Shaping a nanobody against a DUF3892 protein

The target is a DUF3892 domain-containing protein from Candidatus Saccharibacteria, and the sequence used here may be just one domain of it.

Target sequence: MAVRIRAITKPEGDERYEAISHYWANDVRGILIPLERNWFIDWLDANGTYAFVSEDGDEARCDVKYNGHVRFLQTRADASRANNLLNLPRKRL

The site in question combines strand residues, including Ile33 to Glu36, a loop holding Val28 and Arg29, and a helical surface bearing Trp39, Phe40, Trp43 and Asn47. The binder is a nanobody of 124 residues, with three binding loops called CDR1, CDR2 and CDR3.

Starting sequence: QVQLVESGGGLVQAGGSLRLSCAASERTSSIAAMGWFRQAPGKEREFVAAIFYLGDNTDYADSVKGRFTISRDNNKNTISLQMNSLKPEDTAVYYCAARSSGSNFRGAESYDHWGQGTQVTVSS

Residues are numbered sequentially along each chain, not by an antibody scheme. All structures and effects on binding here are computed, not measured. Each variant is built on and compared with the baseline, the best design so far. The first baseline is the starting sequence, which has no reliably predicted binding position.

What does F52T+G102A do to the starting design? Predicted affinity rises, and this variant becomes the baseline. The nanobody now takes a definite position, with Thr52 in CDR2 resting against the target's Trp39. In CDR3, Ala102 forms backbone-to-backbone hydrogen bonds with the target's Pro34 and Glu36, as neighbouring strands do, and packs against Leu35 and Trp39. Alanine adds a methyl group and is less flexible than glycine, which may suit such pairing, but this variant alone cannot divide the credit.

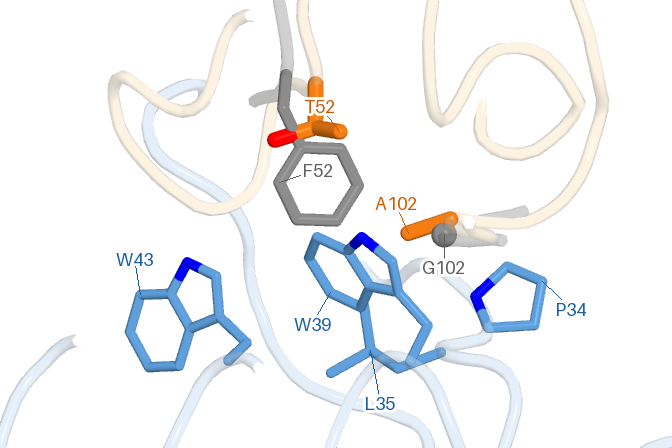
G102A and F52T near the target's Pro34, Leu35, Trp39 and Trp43, with old side chains in gray, new ones in orange and target residues in blue. These views use one predicted model apiece and draw its polar contacts as dashes; the description keeps to bonds found in a majority of the models.

How does R27K+I31T+S100L compare? It is expected to hurt, so the baseline stays. In CDR1, Arg27 hydrogen-bonds to the backbone of the target's Arg29 and packs against that residue and the target's Ile31, whereas lysine only grazes them. The binder's position 31 keeps its backbone bond to Arg29 as threonine, and Leu100 in CDR3 brushes the target's Pro34 as lightly as serine does. Losing arginine's broad, hydrogen-bonding tip is a plausible cause, though it is not tested alone.

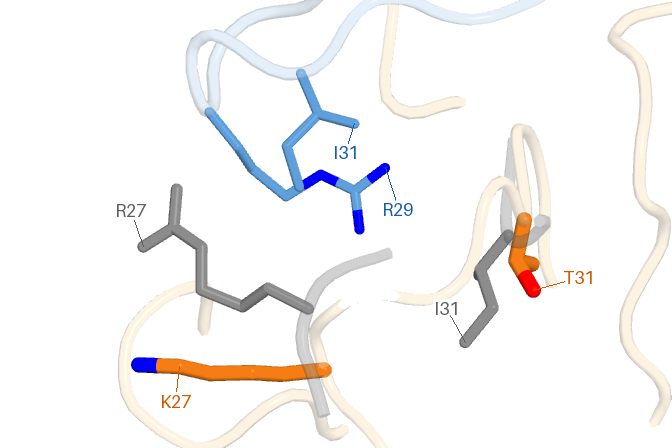
The binder's R27K and I31T beside the target's Arg29 and Ile31.

What about S29H+S103I? Predicted affinity falls sharply, and the variant is dropped. In the baseline, Ser29 of CDR1 skims the target's stretch from Ile31 to Pro34, and Ser103 of CDR3 lies against its Glu36. With both enlarged, the nanobody has no dependable placement. Histidine may crowd the strand, or isoleucine may be a poor neighbour for an acidic side chain.

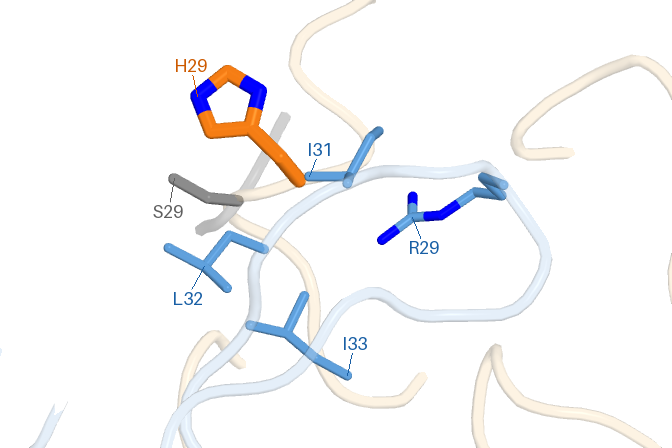
S29H, with the variant laid onto the earlier design's pose, near the target's Arg29, Ile31, Leu32 and Ile33.

What happens with A102G alone? This return to glycine is expected to hurt badly, and alanine stays. The backbone pairing with the target's Pro34 and Glu36 and the packing on Leu35 and Trp39 give way to an uncertain pose. Thr52 is therefore not enough without Ala102. The methyl group probably fills a small hydrophobic space while helping to steady the loop.

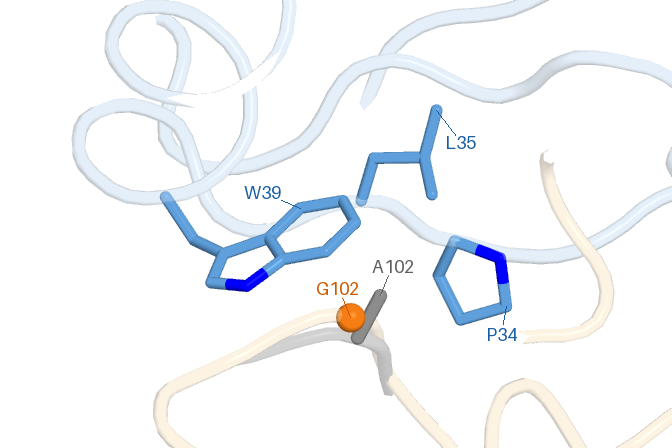
A102G next to the target's Pro34, Leu35 and Trp39.

How does the CDR3 pair S101V+N104D fare? It is expected to help, and both mutations are carried forward. Val101 packs against the target's Pro34 as serine does, but offers that nonpolar ring a greasier partner, and its branched shape favors an extended backbone. Asp104 gives up asparagine's hydrogen bond and packing with the target's Trp39, keeping only a faint touch. Valine looks the likelier source of the gain, although the two are not separated.

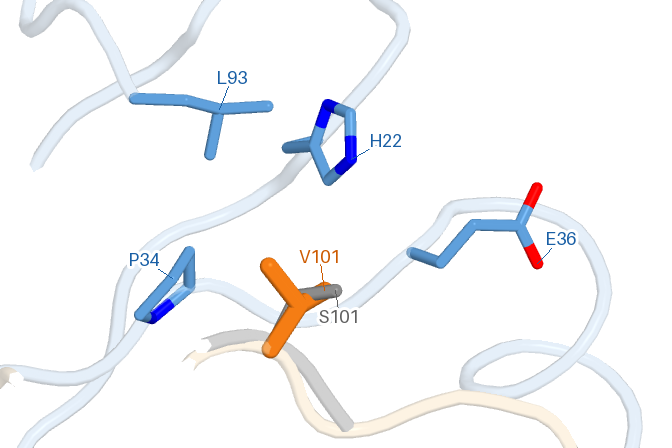
S101V among the target's His22, Pro34, Glu36 and Leu93.

What comes of A32G+G55L? Predicted affinity drops steeply, leaving the baseline in place. Ala32 in CDR1 packs against the target's Ile33, which glycine hardly reaches. In CDR2, Gly55 lightly touches the target's Val28 and Trp43, while leucine packs on Trp43, and the binder's Asn77 gains a hydrogen bond to the target's Arg29. Added contacts thus need not mean a better design. The lost methyl group may be costly, or the CDR2 turn may need glycine's flexibility.

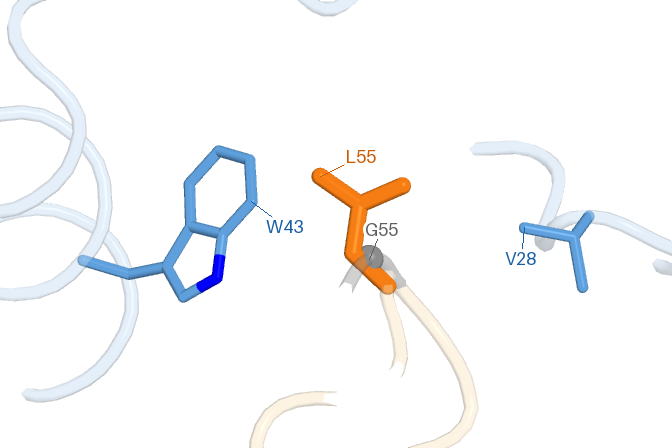
G55L with the target's Val28 and Trp43.

Where does S100R+F105Y lead? Predicted affinity goes up, making this the new baseline. Both positions are in CDR3. Arg100 keeps serine's glancing contact with the target's Pro34 and adds another with Leu93. Phe105 packs against the target's Trp39, but tyrosine makes no lasting contact with the target. These contacts do not explain the gain.

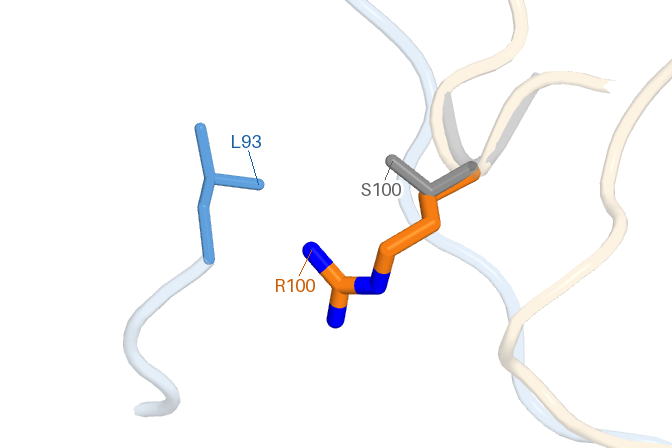
S100R and the target's Leu93.

Does S103T make a difference? Predicted affinity is essentially unchanged, and the baseline keeps serine. Threonine retains the hydroxyl group and lies against the target's Glu36 in the same way. The binder's Asp104 also comes close to Glu36, and these two negative charges could offset any benefit from the added methyl group.

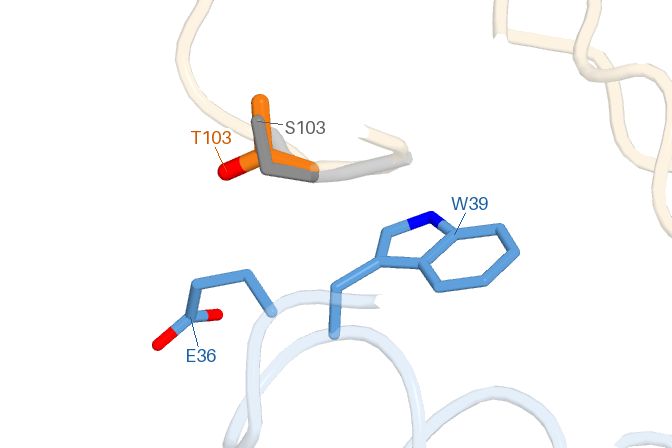
S103T alongside the target's Glu36 and Trp39.

And what of D56G+S103T? The pair is expected to hurt and is not kept. Position 56 in CDR2 has no stable contact with the target as either aspartate or glycine. Thr103 now only brushes the target's Glu36 and Trp39, where serine packs on Glu36. Since S103T alone is neutral, D56G appears to be the liability in this setting, perhaps through an indirect change in loop shape.

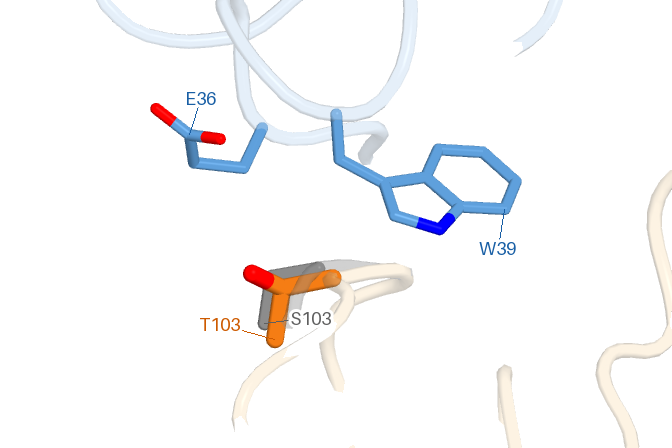
S103T, from the D56G+S103T variant, with the target's Glu36 and Trp39.

What is the effect of G55F+R100F+A102Y? Predicted affinity plunges, and the baseline stands. Three aromatic rings arrive together, and no trustworthy pose remains. Gly55 and Arg100 touch the target only lightly in the baseline, but Ala102 sits snugly against its Leu35 and Trp39. A tyrosine there could well push the paired backbones apart, though either phenylalanine may share the blame.

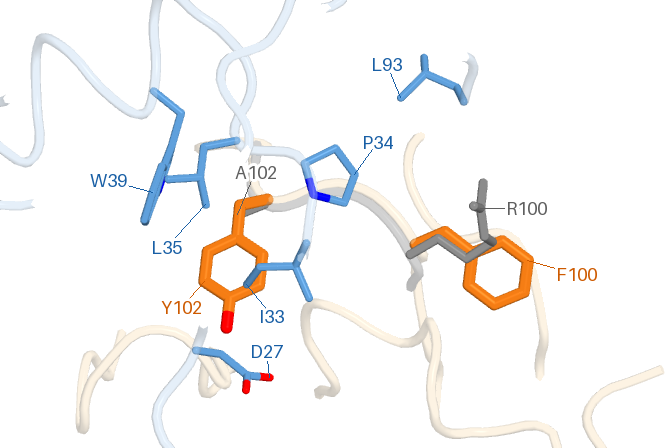
A102Y and R100F with the target's Asp27, Ile33, Pro34, Leu35, Trp39 and Leu93.

How does D56G+R99Q+S103T turn out? It is expected to help, and all three mutations enter the baseline. Neither position 56 nor position 99 in CDR3 holds a contact with the target, before or after. Thr103 trades serine's packing on the target's Glu36 for a backbone hydrogen bond to Trp39, and the binder's Tyr105 now packs on Trp39 too. R99Q is the only difference from the unfavorable D56G+S103T, so it makes the difference in this combination. Removing the charge may let CDR3 settle differently.

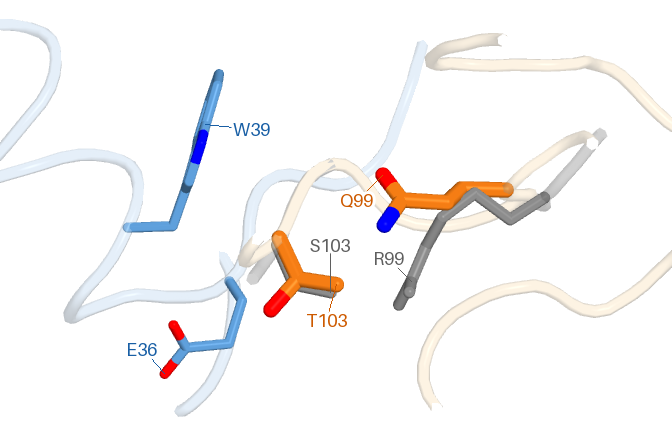
S103T and R99Q, shown with the target's Glu36 and Trp39.

What follows from A102G+Y105F? A large fall in predicted affinity rules out this variant. Gly102 keeps the backbone bonds to the target's Pro34 and Glu36 but loses alanine's packing on Leu35 and Trp39, while Phe105 packs on Trp39 as tyrosine does. The binder's Ala32 and Asn57 also lose their packing on the target's Ile33 and Trp43, respectively. Together with the result for A102G alone, this suggests that backbone pairing needs the methyl group's support.

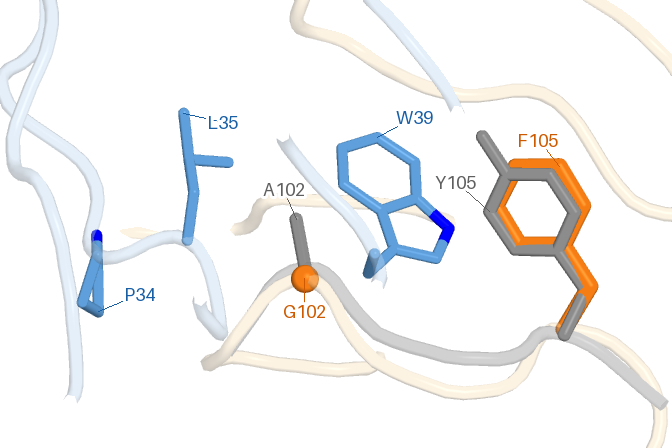
A102G and Y105F by the target's Pro34, Leu35 and Trp39.

How does the nanobody respond to I31T+L54A? The mutations are expected to hurt severely and are discarded. In the baseline, Leu54 of CDR2 nestles among the target's Leu35, Trp39, Phe40 and Trp43, and the binder's Ile31 makes a backbone hydrogen bond to the target's Arg29. The variant has no reliable pose. Thr31 preserves that bond in the earlier R27K+I31T+S100L, so suspicion falls mainly on alanine being too short to fill the hydrophobic patch.

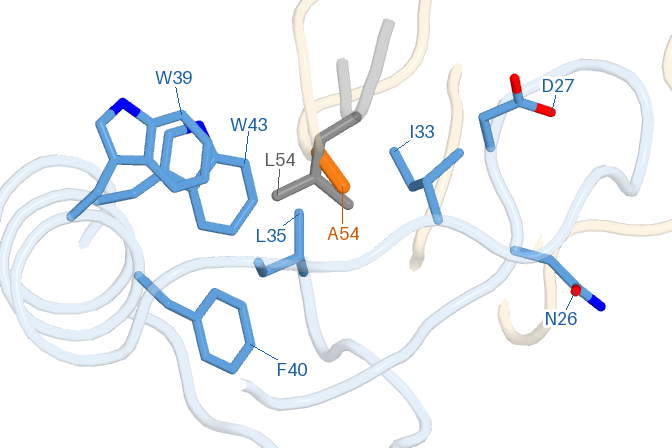
L54A amid the target's Asn26, Asp27, Ile33, Leu35, Trp39, Phe40 and Trp43.

What does S30A+A32Q bring to CDR1? Predicted affinity is far lower, so the baseline is retained. Ser30 has no persistent contact with the target, whereas Ala32 rests on its Ile33, and the variant cannot be placed with confidence. Glutamine may be too long and polar for that spot. Both replacements of Ala32 fare poorly, hinting at a close fit, but each comes with a second mutation.

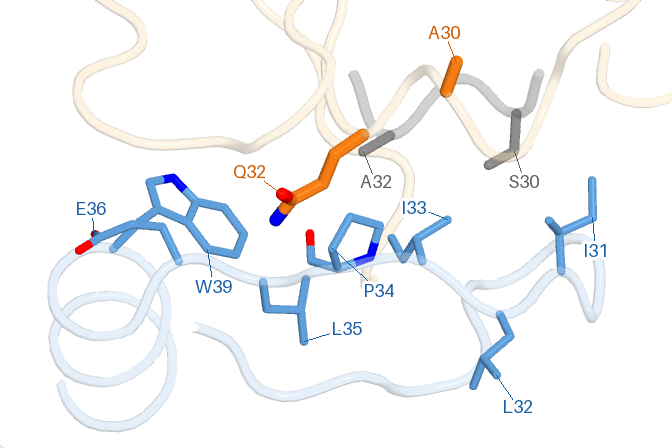
A32Q and S30A near the target's stretch from Ile31 to Glu36 and its Trp39.

What does G107R do on its own? Predicted affinity rises, and arginine joins the baseline. This CDR3 position has no steady contact with the target in either form, and the binder even loses the packing of Asn57 on the target's Trp43 and of Tyr105 on Trp39. The contacts leave the gain unexplained, though replacing glycine might stiffen the loop.

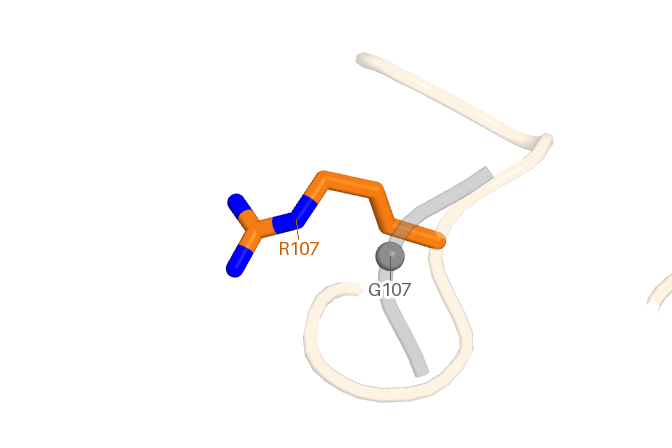
G107R, with no target residue close enough to be drawn.

How does R100T+V101I+T103S measure up in CDR3? It is expected to hurt, and the baseline holds. Thr100 still grazes the target's Pro34 but loses arginine's touch on Leu93. Ile101 keeps valine's packing on Pro34 and Glu36 and extends it to Leu93, while Ser103 preserves the backbone bond to Trp39. The binder's Thr52 loses its packing on Trp39, which may reflect a small, unfavorable shift that cannot be pinned on one mutation.

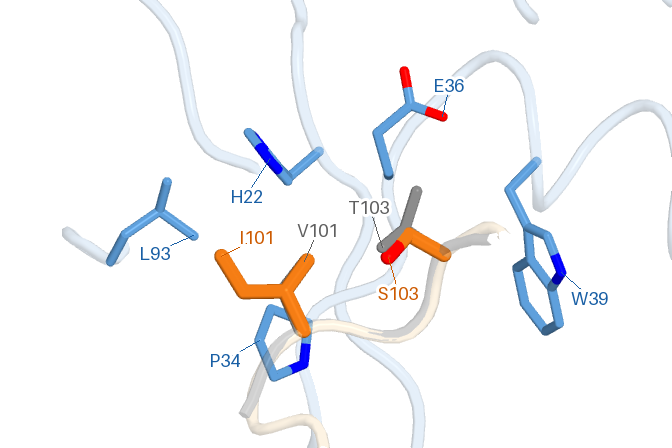
V101I and T103S with the target's His22, Pro34, Glu36, Trp39 and Leu93.

The best design overall is the baseline reached with G107R, carrying F52T+D56G+R99Q+S100R+S101V+G102A+S103T+N104D+F105Y+G107R. Its interface is confidently modelled, and its predicted affinity is far above that of the start.

Final sequence: QVQLVESGGGLVQAGGSLRLSCAASERTSSIAAMGWFRQAPGKEREFVAAITYLGGNTDYADSVKGRFTISRDNNKNTISLQMNSLKPEDTAVYYCAAQRVATDYRRAESYDHWGQGTQVTVSS

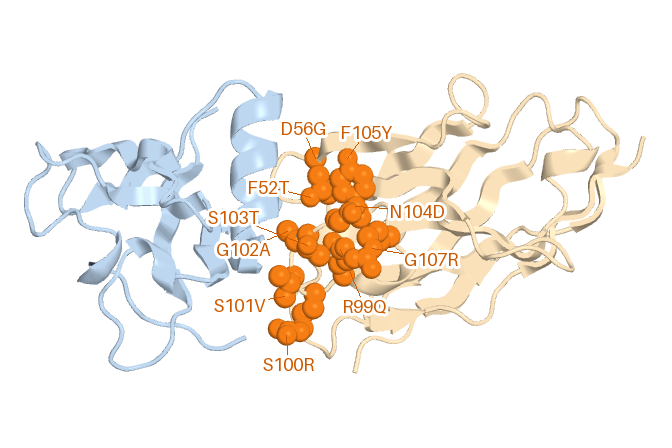
The whole final complex, with the target in pale blue, the binder in pale orange and side chains that differ from the start as orange spheres.

So what does this target want from a binder? The predictions favor a CDR3 that pairs its backbone with the target's Pro34 and Glu36. Alanine at binder position 102 is the best-supported choice, flanked by nonpolar Val101 on Pro34 and by Thr103, whose backbone bonds to Trp39.

In CDR2, they favor a hydrophobic side chain the size of Leu54 against the target's Leu35, Trp39, Phe40 and Trp43, with compact Thr52 on Trp39. Tyr53 packs on the target's Asp27 and Arg29 and pairs its backbone with Val28, while polar Asn57 hydrogen-bonds to Trp43 and Asn47, though neither is varied here. In CDR1, small Ala32 rests on the target's Ile33, and the backbone of the binder's Ile31 bonds to Arg29. Gln99 and Arg107 are favored without any steady contact.

The clearest thing to avoid is glycine at binder position 102. On the weaker evidence of combined mutations, the predictions also disfavor shrinking Leu54, replacing Arg27 or Ala32, and adding bulk at positions 29, 55 or 102.